Variants of a minibinder against a DUF6017 domain-containing protein

The target is a DUF6017 domain-containing protein from Lachnospiraceae, and the binder is an 85-residue minibinder made of helices.

Target sequence: MVKETVDYESLEVTHHDDMRQVDEIVNLIVETVMCKNDKILIASNWYPASLVKKKFLMLTYSHIEYVLHCMRGNTSKVKNIKKHLLAALFNAPSTMNGYYQAEVNHDMPGLVR
Starting binder sequence: GKEIEDLSEEERQKLRLELYKFRRKVRLIVEKGPGRPKKEIMKLLRKVGKKAAKRLAKEFGVSEKALLELLERMMEEVIAAYKSQ

Predicted starting complex, target first:
């Protein structure tokens, strides 16, 4: 289900050279969704597990691509990569659209009138 | 479903964002596809297009057929642009 939601098949083509990182992200999403705890720690804040699971089940291909982009260069210096990935995944839905909106206005004016 | 032309300006901006993401994904599949069987890449693109059409039709209340036609046209344009390089 997680692999279908993030379109793992497409990631195997588009991010062939990054599949170690893709697999780490997919595994972390699965672990989080299956977690039995009531709360999950993200960026030093405790969140209800139900909220985090709901957010993680909605993650798509574009969210994974965005997280990989944001983590580029940081993963080699991070002492706790799991903690960083959790935060990036949790925040991706709220930060991604602002990033792409500027590019949409620049790259594709008038595509849908 | 209603027609794409019937969308509000706010709905159109949201759709443009989704179409940008779709076009990016298709471009990367085409660019990273060399070295894989062409039949396999085309099969993947058809799956990507069908899934996107279903999702966007549901999200925006628009005809799935109209979206699939739009997305197929976008994919053809990306493929043609790549081949002309």
């Amino acid at each position: 289900m997680v692999k279908e939601t993030v379109d793992y098949e497409s990631l195997e083509v588009t991010h062939h050279d990054d599949m170690r990182q893709v697999d780490e992200i997919v595994n972390l999403i699965v672990e989080t969704v299956m977690c039995k705890n009531d709360k999950i720690l993200i960026a030093s804040n405790w969140y209800p597990a139900s909220l985090v699971k709901k957010k993680f089940l909605m993650l798509t291909y574009s969210h994974i691509e965005y997280v990989l982009h944001c983590m580029r260069g940081n993963t080699s210096k991070v002492k706790n990569i799991k903690k960083h990935l959790l935060a990036a995944l949790f925040n991706a839905p709220s930060t991604m659209n602002g990033y792409y909106q500027a590019e949409v206005n620049h790259d594709m004016p008038g595509l849908v009138r | 479903g209603k027609e794409i032309e019937d969308l509000s300006e706010e709905e159109r901006q949201k759709l443009r964002l989704e179409l940008y993401k779709f076009r990016r994904k298709v471009r990367l599949i085409v660019e990273k596809g060399p070295g894989r069987p062409k039949k396999e890449i085309m099969k993947l693109l058809r799956k990507v297009g069908k899934k996107a059409a279903k999702r966007l039709a549901k999200e925006f209340g628009v005809s799935e057929k109209a979206l699939l036609e739009l997305l197929e046209r976008m994919m053809e344009e990306v493929i043609a642009a790549y081949k002309s390089q």

Structures and outcomes alike are computed here: they are model predictions, and no experiment has tested them.

The binder mostly uses its first helix, with help from the loop after it and from helix 2. At one end of the site, binder residues R12, L15, R16 and L19 meet the target's C-terminal tail, around V112 and R113. In the middle, binder L17, Y20, K21 and R24 lie against a target helix that includes N97, Y100, E103 and V104, with target E65 close by. At the far end, binder K25, L28, I29 and K32 approach target D7, Y61, V13 and T14, while R36, I41, L44, K47 and K51 line up along the target segment from E4 to V13. The starting design is the first baseline, and each variant is compared with the best design so far.

1. How would you describe the impact of L44K on binding? Negative, most likely: the variant is predicted to be plainly weaker, and the baseline stays. Binder L44, in helix 2, packs against target E9, S10 and V13. K44 keeps that packing and adds a salt bridge with E9 and an H-bond to S10. Elsewhere, binder R36 loses its contacts with E12 and V13, and R23 loses M108. One inference is that a charged side chain sits poorly beside V13, at a cost the new polar contacts don't repay.

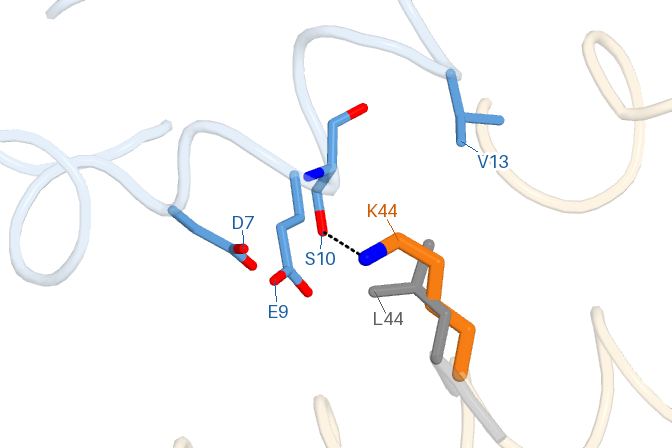
Close-up of L44K, old side chain gray and new one orange, with target residues D7, E9, S10 and V13 in blue. Each close-up shows one of several predicted models, with close polar atoms joined by dashes; the discussion ignores those that don't recur across predictions.

2. Rate L15Y together with R24F as positive, negative, or null for affinity. Null, most likely, so the baseline stays. Both residues are in helix 1. Y15 still packs on target V112, as L15 does. R24 forms a salt bridge with target E65 and packs on Y100; F24 only packs on E65. Binder L28 gains E65, and L19 loses V112. Losing the salt bridge would be expected to hurt, so something may offset it, but the paired mutations can't show what.

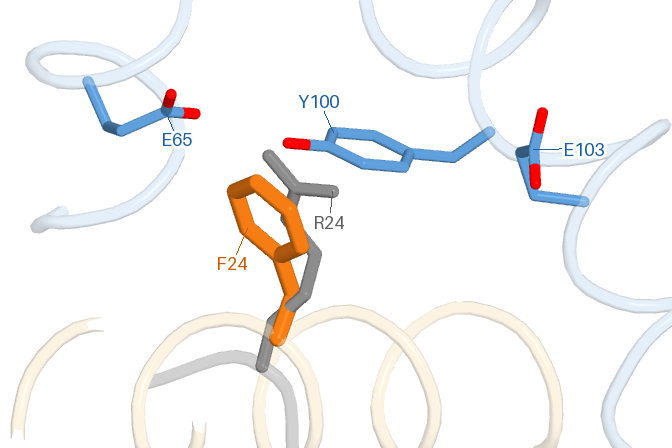
Close-up of R24F with target residues E65, Y100 and E103.

3. Predict the consequence of R12F for target engagement. Probably no change in engagement; the baseline stays. R12, near the start of helix 1, packs on target V112 and R113 and H-bonds to the backbone of R113. F12 keeps only the packing on R113. Around it, binder R16 and L19 lose V112 and R23 loses M108, while the backbone of binder L7 H-bonds to R113 and R27 forms a salt bridge with target D107. The likely reading is that these gains and losses roughly cancel.

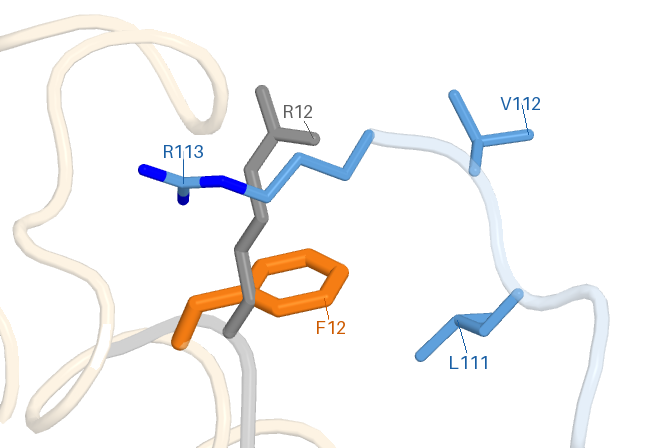
Close-up of R12F with target residues L111, V112 and R113.

4. Would the L15K variant be a stronger or a weaker candidate for binding the target? Neither; it seems equivalent, and the baseline stays. L15 packs on target V112 from helix 1, and K15 has no lasting contact with the target at all. Since the predicted binding holds without it, the L15 contact probably contributes little. A long, charged lysine can remain in water here.

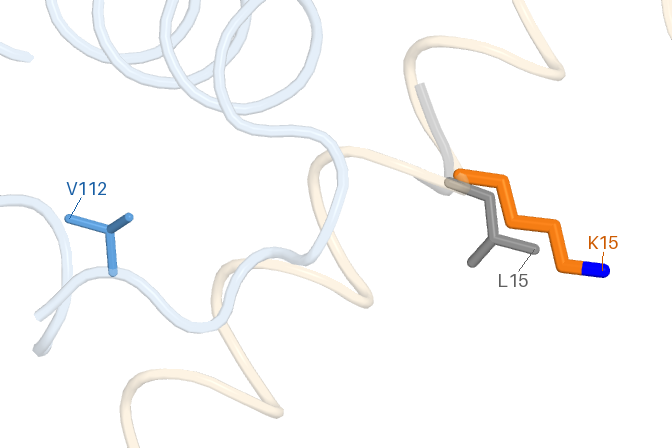
Close-up of L15K with target residue V112.

5. In which direction does the pair R12K and K32G push binding? Upward, by the prediction, and this variant becomes the new baseline. Both positions are in helix 1. K12 still packs on target V112 and R113 but gives up R12's H-bond to the backbone of R113. K32 packs on target V13 and T14, whereas G32 only grazes V13. Binder Q13 gains an H-bond to target N105. The contacts don't clearly explain the improvement, and the two mutations arrive together, so neither can claim it.

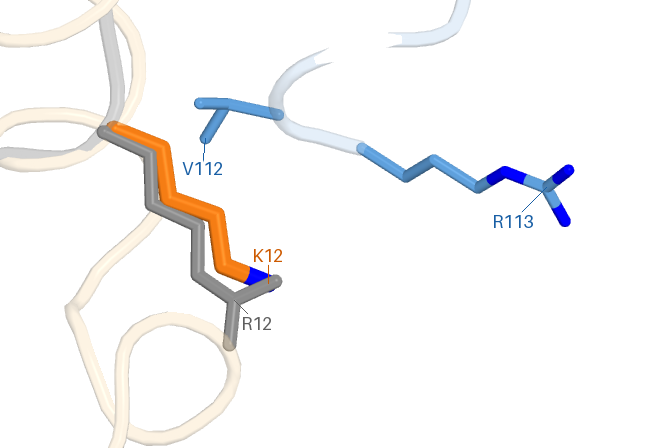
Close-up of R12K with target residues V112 and R113.

6. How would you describe the impact of L44G on binding? Strongly negative, most likely, and the baseline stays. In the new baseline, L44 packs on target E9 and V13. G44 has no side chain to reach them and keeps no lasting contact. Binder R36 also loses its H-bond to the backbone of E12, though K21 gains packing on M96. The inference is that this spot needs apolar bulk; glycine may also loosen helix 2.

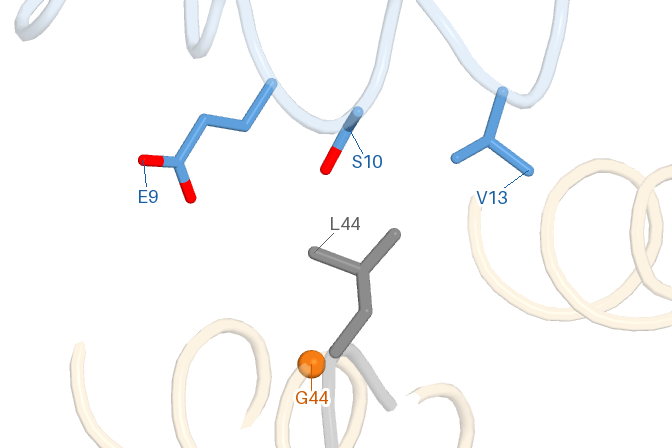
Close-up of L44G with target residues E9, S10 and V13.

7. Rate I4L as positive, negative, or null for affinity. Null, most likely, and the baseline stays. I4 sits in the loop ahead of helix 1 and touches target V112 only lightly. L4 loses even that, and binder K12 stops packing on V112. Isoleucine and leucine are equally greasy and the same size, so a small effect at the edge of the site is unsurprising.

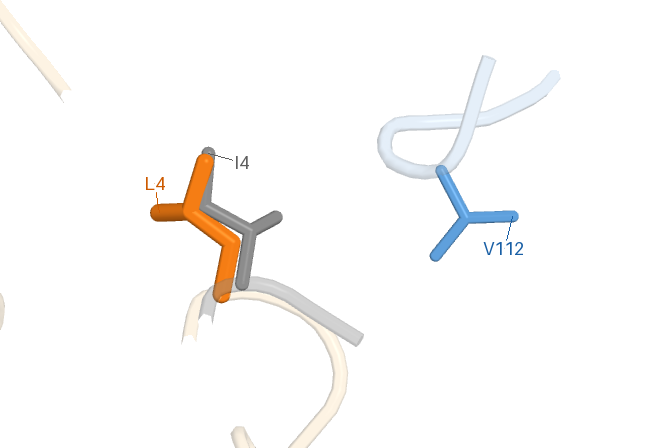
Close-up of I4L with target residue V112.

8. Predict the consequence of R16K together with L44Y for target engagement. Probably much weaker engagement; the baseline stays. R16, in helix 1, packs on target V112 and H-bonds to its backbone; K16 makes only glancing contact along the stretch from M108 to V112. In helix 2, Y44 packs on E9 and S10 and H-bonds to S10, but loses V13. Binder K21 gains S62, and R36 loses its H-bond to the backbone of E12. Either mutation could be at fault, though the loss of V13 recalls the other changes at position 44.

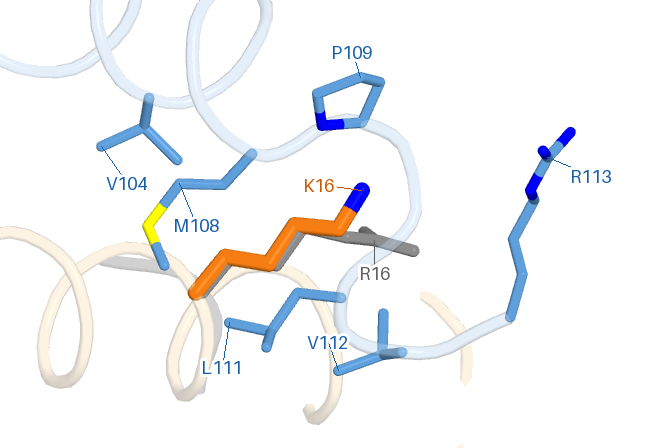
Close-up of R16K with target residues V104, M108, P109, L111, V112 and R113.

9. Would the L17M variant be a stronger or a weaker candidate for binding the target? Neither; it seems equivalent, and the baseline stays. L17 packs on target N97 from the middle of helix 1. M17 keeps N97 and also reaches Q101. Methionine is apolar like leucine, which probably explains why the swap is tolerated; the extra contact brings no predicted benefit.

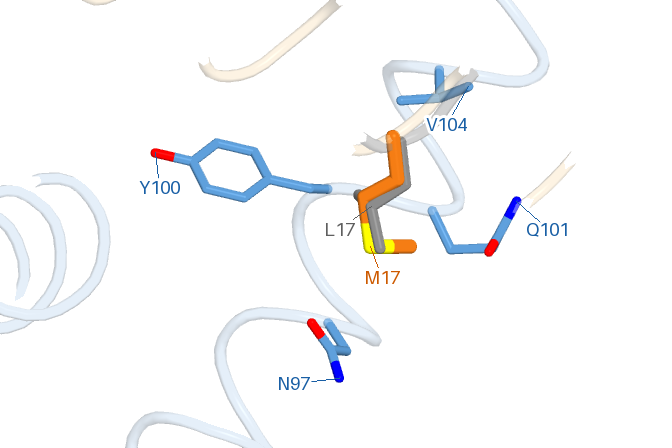
Close-up of L17M with target residues N97, Y100, Q101 and V104.

10. In which direction does the pair K12E and R36M push binding? Downward, by the prediction, so the baseline stays. K12 packs on target V112 and R113, but E12 has no lasting contact. R36, in the loop after helix 1, packs on target V13 and H-bonds to the backbone of target E12; M36 keeps only the packing. Binder L15 loses V112, while R16 gains L111. Methionine can't replace arginine's H-bond, a plausible part of the loss, but the two mutations can't be separated.

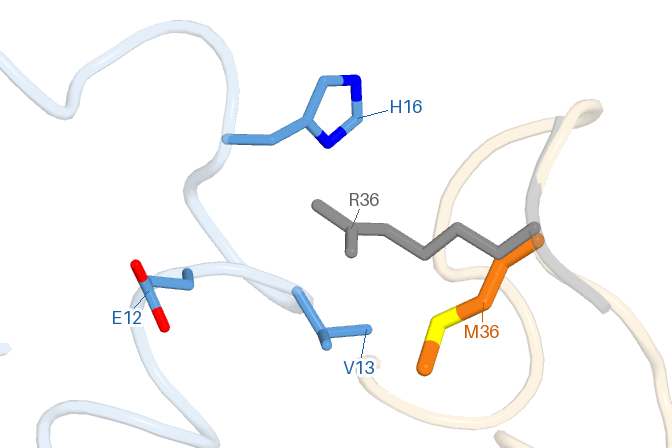
Close-up of R36M with target residues E12, V13 and H16.

11. How would you describe the impact of L28I together with K47R on binding? Strongly negative, most likely, and the baseline stays. L28, in helix 1, packs on target T14 and E65; I28 keeps T14 but loses E65. In helix 2, R47 holds the same salt bridge with target E9 that K47 makes. These contacts change too little to account for so large a predicted drop, and the pairing leaves open which mutation matters.

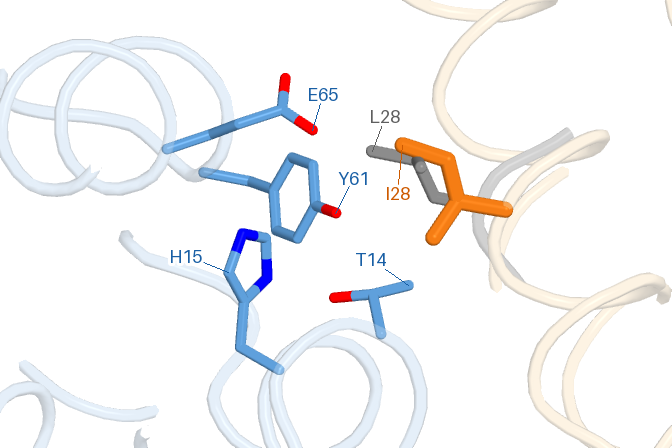
Close-up of L28I with target residues T14, H15, Y61 and E65.

12. Rate K21L as positive, negative, or null for affinity. Positive, most likely, and this variant becomes the new baseline. K21, in the middle of helix 1, packs on target Y100 alone. L21 packs on Y100, M96 and S62, and binder R16 picks up M108. The mutation is alone, so the predicted gain belongs to it. The probable reason is that an apolar side chain suits the surface of M96 and Y100 better than a charged one.

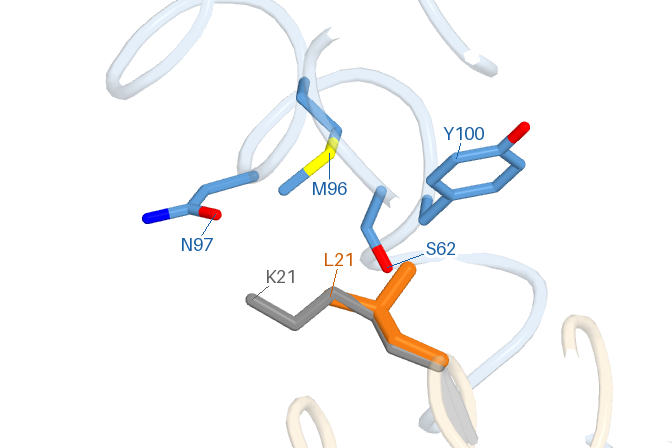
Close-up of K21L with target residues S62, M96, N97 and Y100.

13. Predict the consequence of Y20F for target engagement. Probably no change in engagement; the baseline stays. Y20, in helix 1, packs on target Y100, E103, V104 and M108, and F20 packs on the same residues. Nearby, binder L17 loses V104. The mutation removes only a hydroxyl, which makes no H-bond to the target in this baseline, so the aromatic ring probably does most of the work.

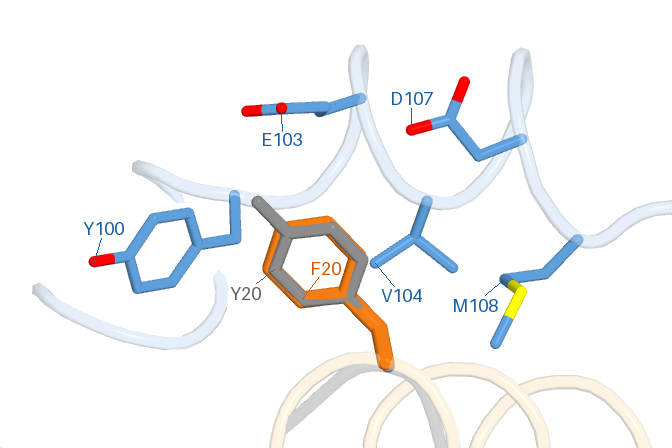
Close-up of Y20F with target residues Y100, E103, V104, D107 and M108.

14. Would the variant with L15F and I29A be a stronger or a weaker candidate for binding the target? Weaker, it seems, and the baseline stays. Both residues are in helix 1. F15 loses L15's packing on target V112. I29 packs on target T14, while A29 only skims V13 and T14. Binder L44 gains S10. Losing contact at position 15 was harmless in L15K, so the smaller side chain at 29 is the likelier cause, though this pair can't prove it.

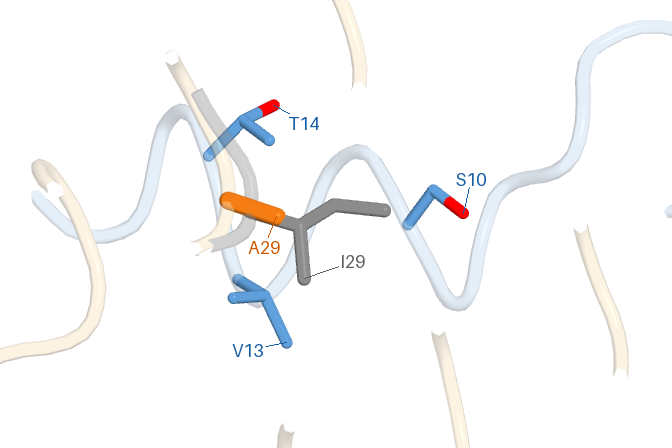
Close-up of I29A with target residues S10, V13 and T14.

15. In which direction does G32A push binding? Nowhere; it is predicted to stay put, and so does the baseline. G32, near the end of helix 1, just brushes target V13, and A32 packs on it. A single methyl group adds little surface, which may be why the extra contact doesn't register.

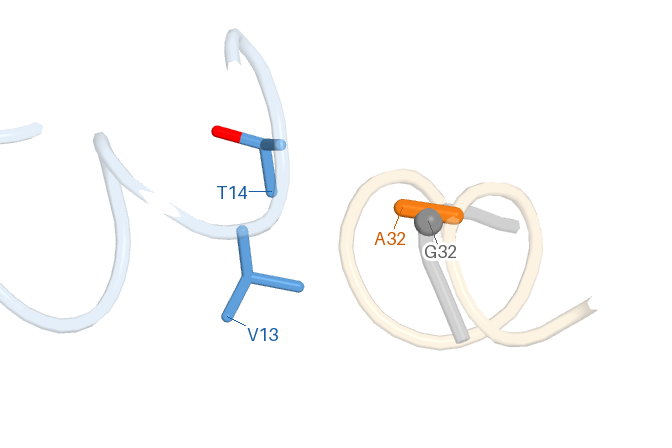
Close-up of G32A with target residues V13 and T14.

16. How would you describe the impact of L17Q together with K25R on binding? Strongly negative, most likely, and the baseline stays. L17 packs on target N97 and V104; Q17 keeps only V104. R25 keeps K25's packing on target D7 and Y61 and its salt bridge with D7, and adds an H-bond to S10. Binder L21 loses M96 and L28 loses E65, while Y20 gains D107. A polar glutamine in place of leucine is the likelier culprit, since position 25 loses nothing, but the pair leaves this unproven.

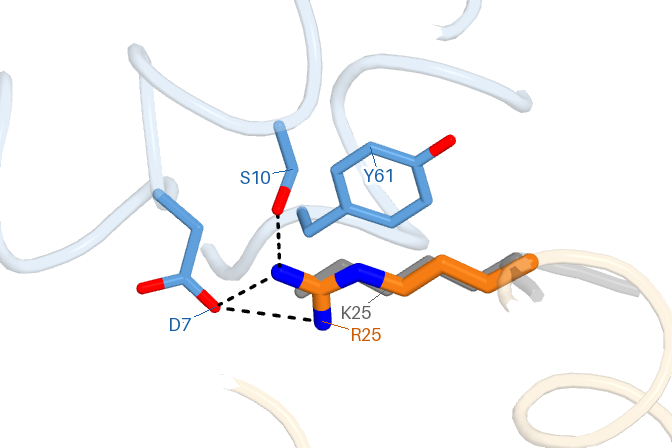
Close-up of K25R with target residues D7, S10 and Y61.

17. Rate I4L together with L70K as positive, negative, or null for affinity. Null, most likely, and the baseline stays. I4 packs on target V112, which L4 only grazes. L70, in helix 3, has slight contact with target L111; K70 packs on L111 and H-bonds to its backbone. The new contact brings no visible predicted gain, perhaps because it lies at the edge of the site.

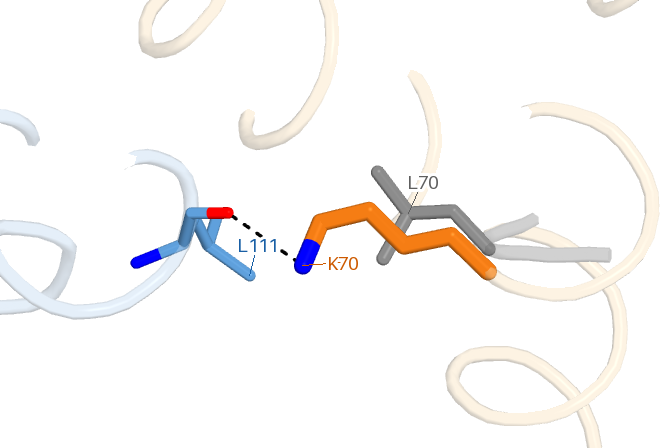
Close-up of L70K with target residue L111.

The best design overall is therefore the K21L variant, which carries R12K, K32G and K21L and is predicted to be far better than the start.

Final binder sequence: GKEIEDLSEEEKQKLRLELYLFRRKVRLIVEGGPGRPKKEIMKLLRKVGKKAAKRLAKEFGVSEKALLELLERMMEEVIAAYKSQ

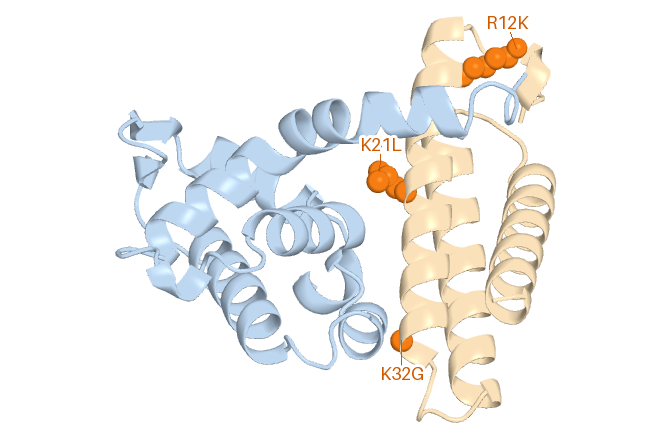
The whole final complex, target pale blue and binder pale orange, with the side chains that differ from the start as orange spheres.

What does this target want from a binder? The predictions favor an apolar center on helix 1. Position 21 should be leucine rather than lysine, against target S62, M96 and Y100. Position 17 accepts leucine or methionine, while glutamine is suspect. Position 20 wants an aromatic ring, with or without the hydroxyl.

In helix 2, position 44 should stay leucine, beside target E9 and V13. Lysine and glycine each look worse there alone, and tyrosine fares badly in a pair. Extra polar contacts with E9 or S10 don't rescue it.

Some advice is less certain, because the mutations came in pairs. It seems wise to keep L28 and I29 near target T14, and R36 for its H-bond to the backbone of E12, a contact also missing from every weaker variant at position 44. K25 and K47 form salt bridges with target D7 and E9, and arginine preserves both, but neither swap was tried alone.

The edge near V112 is forgiving: positions 4, 12 and 15 tolerate several changes, though glutamate at 12 appeared only in a weaker pair. Position 32 takes glycine or alanine equally well. Above all, a new contact is no guarantee of a predicted gain, so avoid trading a well-packed apolar side chain for a polar one just to collect an H-bond or salt bridge.